# Fitting a nanobody to a charged helix on a YCII-related domain

An exposed helix poses a mixed chemical problem. Its arginines and acidic residues are well solvated, and the nonpolar surface between them is small, so a binder must cover that surface without burying charges unpaired. Here the helix, with a neighboring strand and loop, belongs to a YCII-related domain-containing protein.

Target sequence: MATFAVTYAYAANSSAGRDEHRPRHVEFLQEQFDGGTLVKSGPFGPEEDPGALLIIEADSKADVEALMNQDPFYLNGLVEQRSIRQWNVFFGADAAAATTRN

Starting nanobody: EVQLVESGGGLVQPGGSLRLSCAASGFTFSGYTMAWYRQAPGKGRELVAGISPGGITNYADSVKGRFTISRDNAKNTLYLQMNSLRPEDTAVYYCAAFGYDGGSEYWGLHWGQGTLVTVSS

Backbone model:
């Protein structure tokens, strides 16, 4: 089980499409959050280029790719560029909990 | 502060109808995508219906033809008309509001406290 940082850069002129598909996008994310796979997520702030960060726990990058391919935003062409990178947490609640486990 | 207050839930017989309302305040209602979700005991929260600022609607397959989502921007109110109710529609129903990503003055994901709908003979 590892932690991955997933970023989206949204496609140009995708705002209306994202509005249309957002309820199914949130349903997808809620399911992953309830199951523990999604740790946290949110869009970047209004001064940034449109996009989002998602923190995912999975066994491999390939598992993250397969999961995130099912996101309604991705399926409907609303994500221009997606990155998936393994992320090692040294500071944060997750790091503190992992440290105390052993 | 953003507030979403659901009402209209209750006990109804199979085949019956209910109309849910969600009164919204604290944001520019007309600019938000709005939705109804539901959560049955022991299950995850699932989408029932959504409506964009432009009025584009989406429905879960299980409710198509029976439920109708609508919004009244003048009253800052979201509605769900539920017809031909079935026992499997029993759940807590939640109103949700979604702000625009990037460049939007009103950003956020907001949930109401829920209203219980029980469909039982």
């Amino acid at each position: 089980m590892a932690t991955f940082a997933v970023t989206y850069a949204y496609a140009a002129n995708s705002s209306a499409g994202r509005d249309e598909h957002r309820p199914r996008h949130v349903e997808f994310l809620q399911e992953q959050f309830d199951g523990g796979t999604l740790v946290k997520s949110g869009p970047f702030g209004p001064e940034e280029d449109p996009g989002a960060l998602l923190i995912i726990e999975a066994d491999s990058k390939a598992d993250v790719e397969a999961l995130m391919n099912q996101d309604p935003f991705y399926l409907n062409g609303l994500v221009e560029q997606r990155s998936i990178r393994q992320w090692n947490v040294f500071f944060g609640a997750d790091a503190a909990a992992a440290t105390t486990r052993n | 502060e953003v507030q979403l207050v659901e009402s209209g839930g209750g006990l109804v017989q199979p085949g019956g109808s209910l109309r849910l309302s969600c009164a919204a305040s604290g944001f520019t209602f007309s600019g938000y995508t709005m939705a109804w979700y539901r959560q049955a005991p022991g299950k995850g929260r699932e989408l029932v219906a959504g409506i964009s600022p432009g009025g584009i609607t989406n429905y879960a397959d299980s409710v198509k033809g029976r439920f109708t989502i609508s919004r009244d921007n003048a009253k800052n109110t979201l509605y769900l008309q539920m017809n031909s109710l079935r026992p499997e529609d029993t759940a807590v129903y939640y109103c949700a509001a979604f702000g625009y990503d990037g460049g939007s003055e009103y950003w956020g994901l907001h949930w109401g406290q829920g209203t219980l709908v029980t469909v039982s003979s």

All structures and binding outcomes here are computational predictions, not experimental measurements. Numbering is sequential along each chain and follows no antibody scheme.

Initially, the nanobody's Thr33, Ala35, Tyr37 and Leu47 surround target Pro23. CDR2 meets target Asp19, Glu20 and Arg24, while CDR3 reaches target Arg18, Arg22, Val26 and Pro43. Each mutant is built from and compared with the reference, the best design so far. Residues belong to the nanobody unless marked as the target's.

## Mutant 1

Phe98→Tyr + Asp101→Tyr is disfavored by the calculation. In the reference CDR3, Phe98 lies against target Arg22 and Val26, and Asp101 forms salt bridges with target Arg18 and Arg22. The mutant cannot be placed reliably, so either the added hydroxyl at 98 or the lost charge could be responsible.

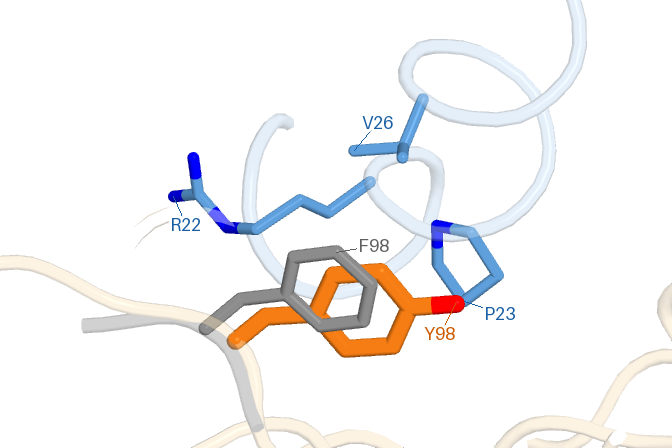
Phe98→Tyr near target Arg22, Pro23 and Val26, with the old side chain gray, the new one orange and target residues blue. These views use one predicted model apiece and draw its polar contacts as dashes; only those that persist from model to model count as bonds in the text.

## Mutant 2

With Tyr106→Asn + Trp107→Phe, predicted binding is greatly improved. Neither residue at CDR3 position 106 holds a steady contact. Trp107 rests on target Pro43, whereas Phe107 also reaches target Arg22. The smaller ring may fit better between them, although the substitutions are not tested separately. This mutant becomes the reference.

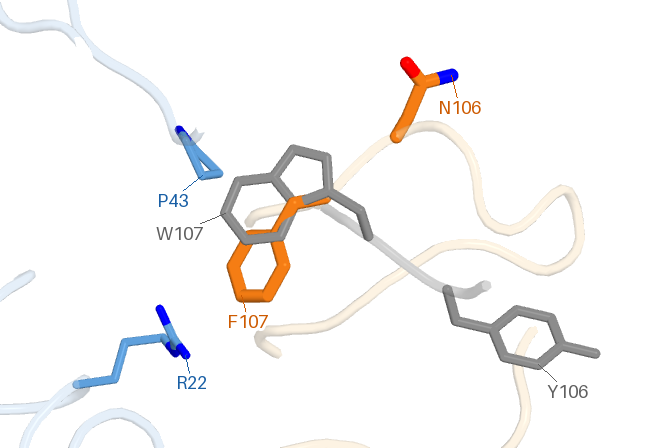
Trp107→Phe + Tyr106→Asn, with target Arg22 and Pro43.

## Mutant 3

Tyr59→Trp + Phe98→Glu is predicted to be strongly deleterious. Tyr59 in CDR2 hydrogen-bonds to target Arg24 through its backbone, while Phe98 covers target Arg22, Pro23 and Val26. No dependable complex emerges, but burying a carboxylate against proline and valine is probably costly, even beside an arginine.

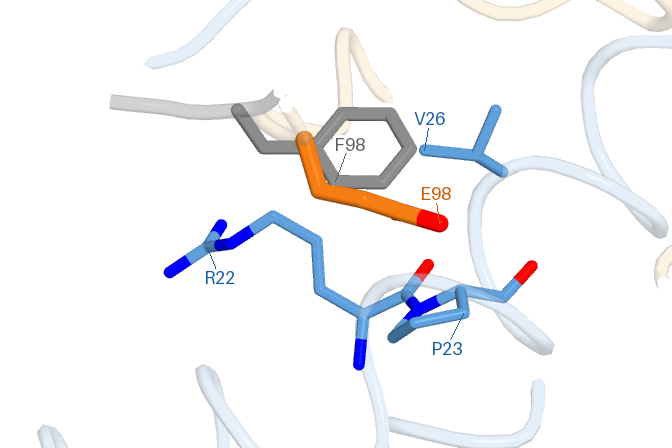
Phe98→Glu overlaid on the reference pose, with target Arg22, Pro23 and Val26.

## Mutant 4

Ser52→Arg + Glu105→Asp + Phe107→Gln + Leu109→Asn sharply reduces predicted binding. In the reference, Ser52 sits against target Asp19, Phe107 covers target Arg22 and Pro43, and Glu105 and Leu109 graze target Pro46 and Val26, respectively. The new contacts are uncertain. Arginine may crowd CDR2, and the amides replace nonpolar surface in CDR3.

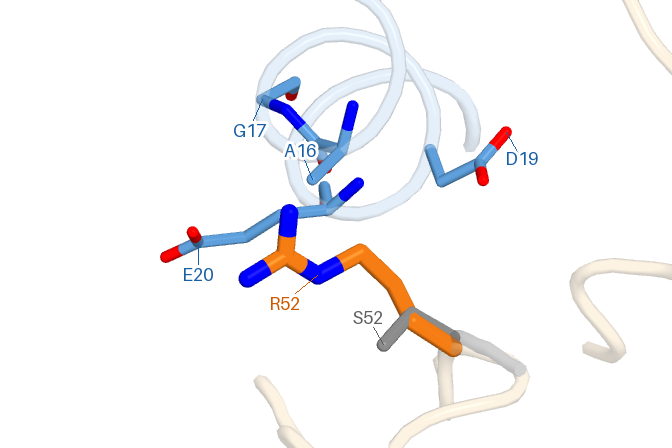
Ser52→Arg superimposed on the reference pose, with target Ala16, Gly17, Asp19 and Glu20.

## Mutant 5

Ser52→Asn + Pro53→Ser + Asn58→Asp + Tyr100→Trp is expected to hurt considerably. Asp58 gains a salt bridge to target Arg24, and Trp100 settles on target Arg22 and Pro43. However, packing against target Asp19 weakens at position 52 and disappears at 53. Trp100 might also compete with Phe107 for the same surface, but the contacts single out no cause.

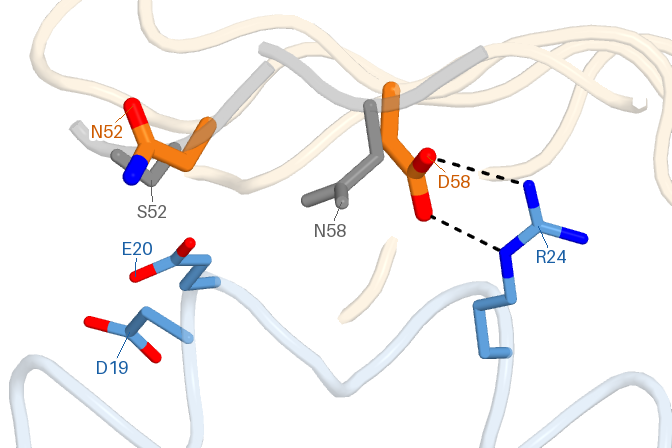
Asn58→Asp + Ser52→Asn, with target Asp19, Glu20 and Arg24.

## Mutant 6

Glu105→Gly is predicted to be beneficial and is carried forward. Both residues only brush target Pro46, so contacts do not explain the gain. Glycine may let CDR3 bend more comfortably, or removing a negative charge may suit this acidic target.

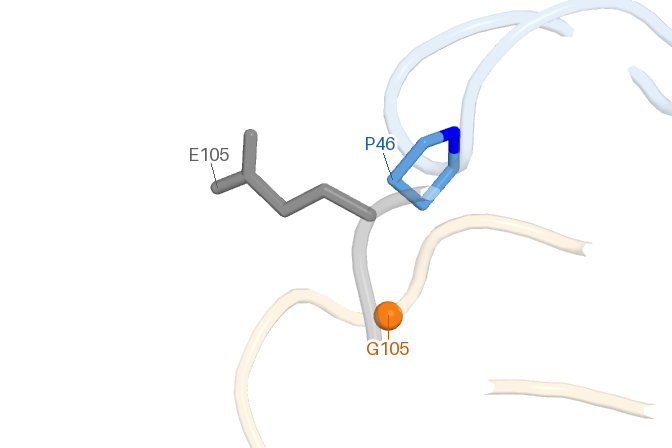
Glu105→Gly beside target Pro46.

## Mutant 7

Phe98→Thr is heavily disfavored by the calculation. Threonine retains none of the ring's contacts with target Arg22, Pro23 and Val26. The nanobody shifts, and Thr33 and Asn58 lose their hydrogen bonds to the backbone of target Asp19 and Glu20. This isolated substitution suggests that a large nonpolar side chain at 98 positions the whole interface.

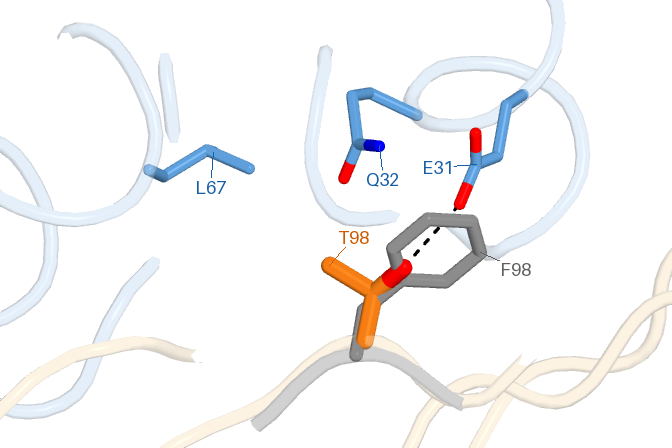
Phe98→Thr, with the reference nanobody laid onto the new pose and target Glu31, Gln32 and Leu67 drawn.

## Mutant 8

For Ser52→Thr + Tyr100→Trp, predicted binding is much reduced. Thr52 adds contact with target Glu20, and Trp100 lies on target Gly45 and Pro46, where tyrosine has no steady hold. Yet Pro53 leaves target Asp19, and Thr33 and Asn58 lose their hydrogen bonds to the target backbone. These losses may outweigh the new packing.

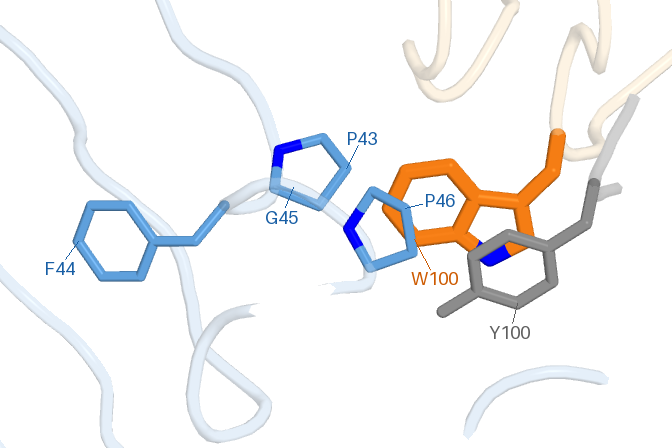
Tyr100→Trp, with target Pro43, Phe44, Gly45 and Pro46.

## Mutant 9

Ser52→Thr + Pro53→Ser + Asn58→Asp + Gly102→Tyr is favored by the calculation and becomes the reference. Position 58 trades a hydrogen bond to the backbone of target Glu20 for packing and a salt bridge with target Arg24. Position 52 moves from target Asp19 to Glu20, Ser53 and Tyr102 make no lasting contact, and Thr33 loses its hydrogen bond.

The salt bridge plausibly pays for releasing target Asp19. It also appears in mutant 5, however, and Thr52 in mutant 8, so the benefit seems to depend on the combination.

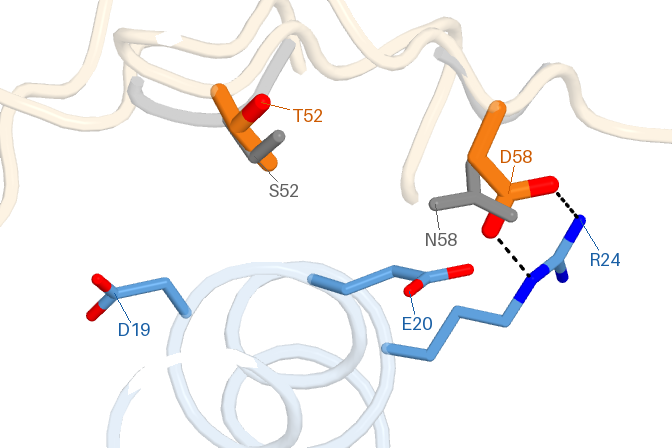
Ser52→Thr + Asn58→Asp, with target Asp19, Glu20 and Arg24.

## Mutant 10

Thr33→Ile + Gly50→Asn + Phe98→Tyr + Leu109→Tyr is expected to hurt badly. Thr33 in CDR1, Phe98 and, marginally, Gly50 in CDR2 all touch target Pro23, while Leu109 skims target Val26. Every replacement is larger, so crowding around the helix is a reasonable guess, though the model offers no trustworthy arrangement to check.

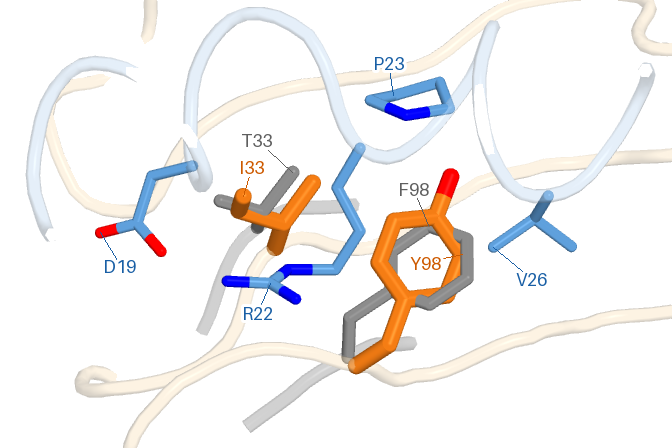
Phe98→Tyr + Thr33→Ile, with target Asp19, Arg22, Pro23 and Val26.

## Mutant 11

Ile56→Arg + Phe98→Leu + Ser104→His + Asn106→Glu gives a poorer predicted binder. Leu98 keeps the ring's partners and adds a backbone hydrogen bond to target Arg22, and Asp101 regains salt bridges with target Arg18 and Arg22. Conversely, Arg56 only grazes target Glu20, which Thr52 releases. Phe107 loses target Arg22, and positions 104 and 106 lose their faint contacts with the target loop. Added polar interactions apparently do not replace close packing here.

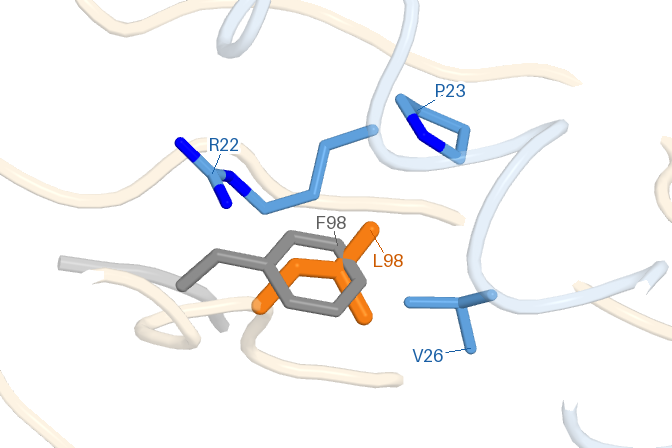
Phe98→Leu, with target Arg22, Pro23 and Val26.

## Mutant 12

Asp58→Phe + Phe98→Met + Asn106→Thr + Phe107→Asp is predicted to be highly deleterious. It removes the carboxylate paired with target Arg24 and the rings lying against target Arg22. Any of these losses could matter, and the mutant's binding geometry remains unresolved.

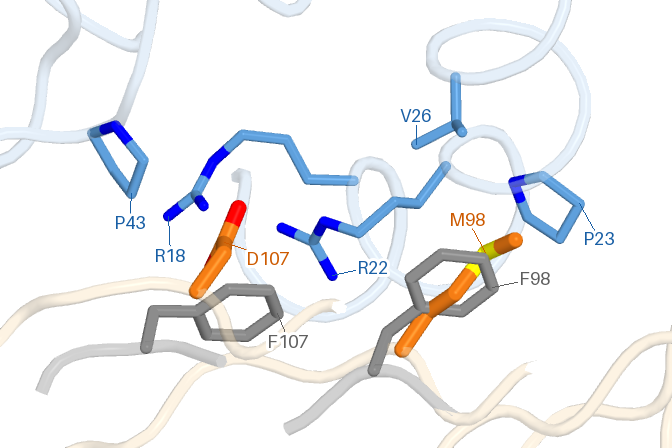
Phe107→Asp + Phe98→Met overlaid on the reference pose, with target Arg18, Arg22, Pro23, Val26 and Pro43.

## Mutant 13

Tyr32→Phe + Tyr100→Trp leaves predicted binding essentially unchanged, and the reference stands. Position 32 in CDR1 has no stable contact either way, while Trp100 again gains target Gly45 and Pro46. Covering this loop seems to add little, and Trp100 by itself is unlikely to explain mutants 5 and 8.

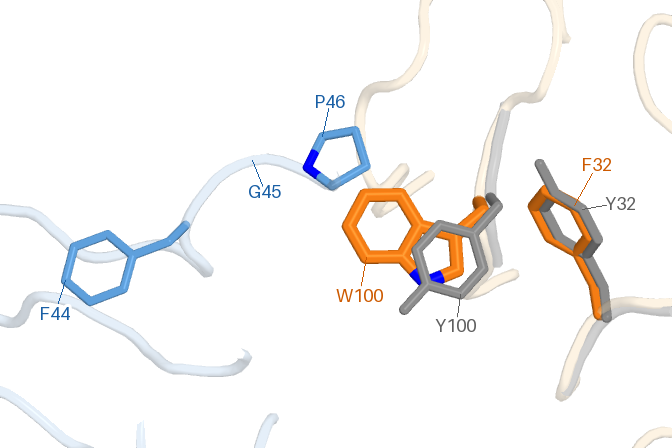
Tyr100→Trp + Tyr32→Phe, with target Phe44, Gly45 and Pro46.

## Mutant 14

Gly54→Ser + Gly108→Ala is predicted to be neutral and is not retained. These CDR2 and CDR3 positions have no persistent target contact before or after, which probably explains why small side chains are tolerated.

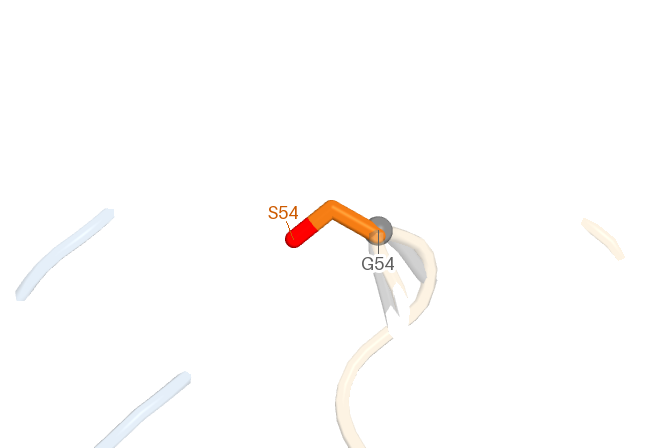
Gly54→Ser, with no target residue near enough to draw.

## Mutant 15

Thr52→Ser + Asp58→Pro + Tyr59→Phe + Phe98→Tyr yields a far poorer predicted binder. Thr33, Ser52 and Ser53 engage target Asp19, and Phe59 preserves the backbone hydrogen bond to target Arg24. Pro58 touches target Pro23 but cannot form the salt bridge. Tyr98 keeps only target Arg22, Tyr37 loses its packing against target Pro23, and Phe107 releases target Arg22. The hydroxyl at 98 may suit this nonpolar patch poorly, consistent with mutants 1 and 10, although Tyr98 is never tested alone.

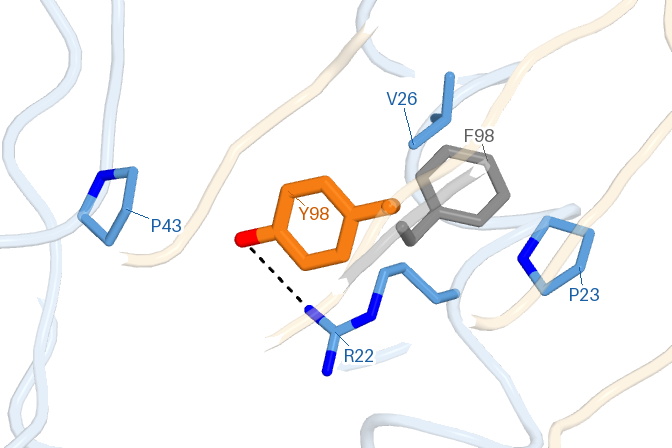
Phe98→Tyr, with target Arg22, Pro23, Val26 and Pro43.

## Mutant 16

Tyr59→Thr + Phe107→Leu reduces predicted binding. Thr59 maintains the backbone hydrogen bond to target Arg24, whereas Leu107 holds target Pro43 but loses target Arg22. The phenyl ring probably lies along arginine better than a branched chain does, though an effect of Thr59 cannot be excluded.

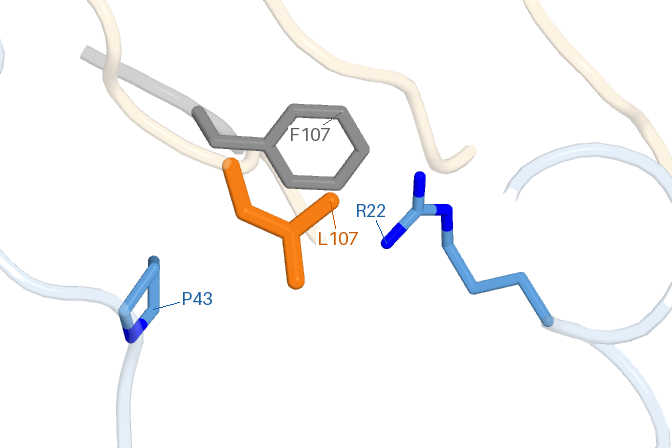
Phe107→Leu, with target Arg22 and Pro43.

## What the target asks of a binder

The best design is mutant 9, a far better predicted binder than the starting nanobody, with a confidently modelled interface. It carries Ser52→Thr + Pro53→Ser + Asn58→Asp + Gly102→Tyr + Glu105→Gly + Tyr106→Asn + Trp107→Phe.

Final sequence: EVQLVESGGGLVQPGGSLRLSCAASGFTFSGYTMAWYRQAPGKGRELVAGITSGGITDYADSVKGRFTISRDNAKNTLYLQMNSLRPEDTAVYYCAAFGYDYGSGNFGLHWGQGTLVTVSS

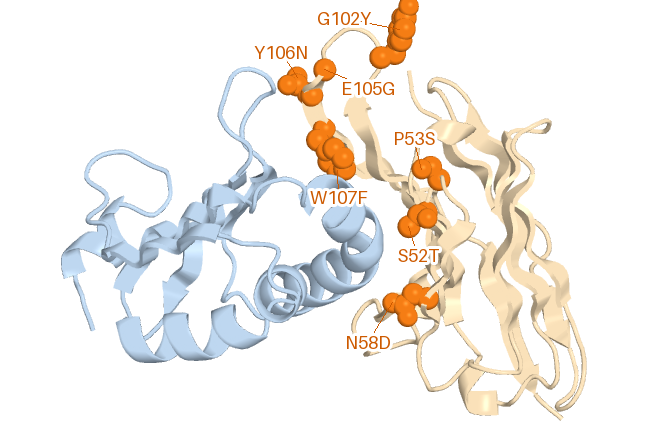
The final complex, with the target pale blue, the nanobody pale orange and side chains that differ from the start as orange spheres.

The predictions favor close, largely nonpolar packing around target Pro23 and Val26. Phe98 is central, since every mutant replacing it fares worse. Thr33, Ala35 and the framework residues Tyr37, Leu47 and Trp111 complete the cover, though of these only Thr33 is varied. At 107, phenylalanine is the preferred residue among those tried, spanning target Arg22 and Pro43.

At the rim, the calculation favors Asp58 paired with target Arg24, in combination with Thr52 and Ile56 against target Glu20, and it prefers glycine to glutamate at 105. Position 59 makes its hydrogen bond through the backbone. The predictions argue against small or polar residues at 98, loss of the ring at 107 and, more tentatively, added bulk around target Pro23. They do not reward new peripheral contacts that come at the expense of the central packing.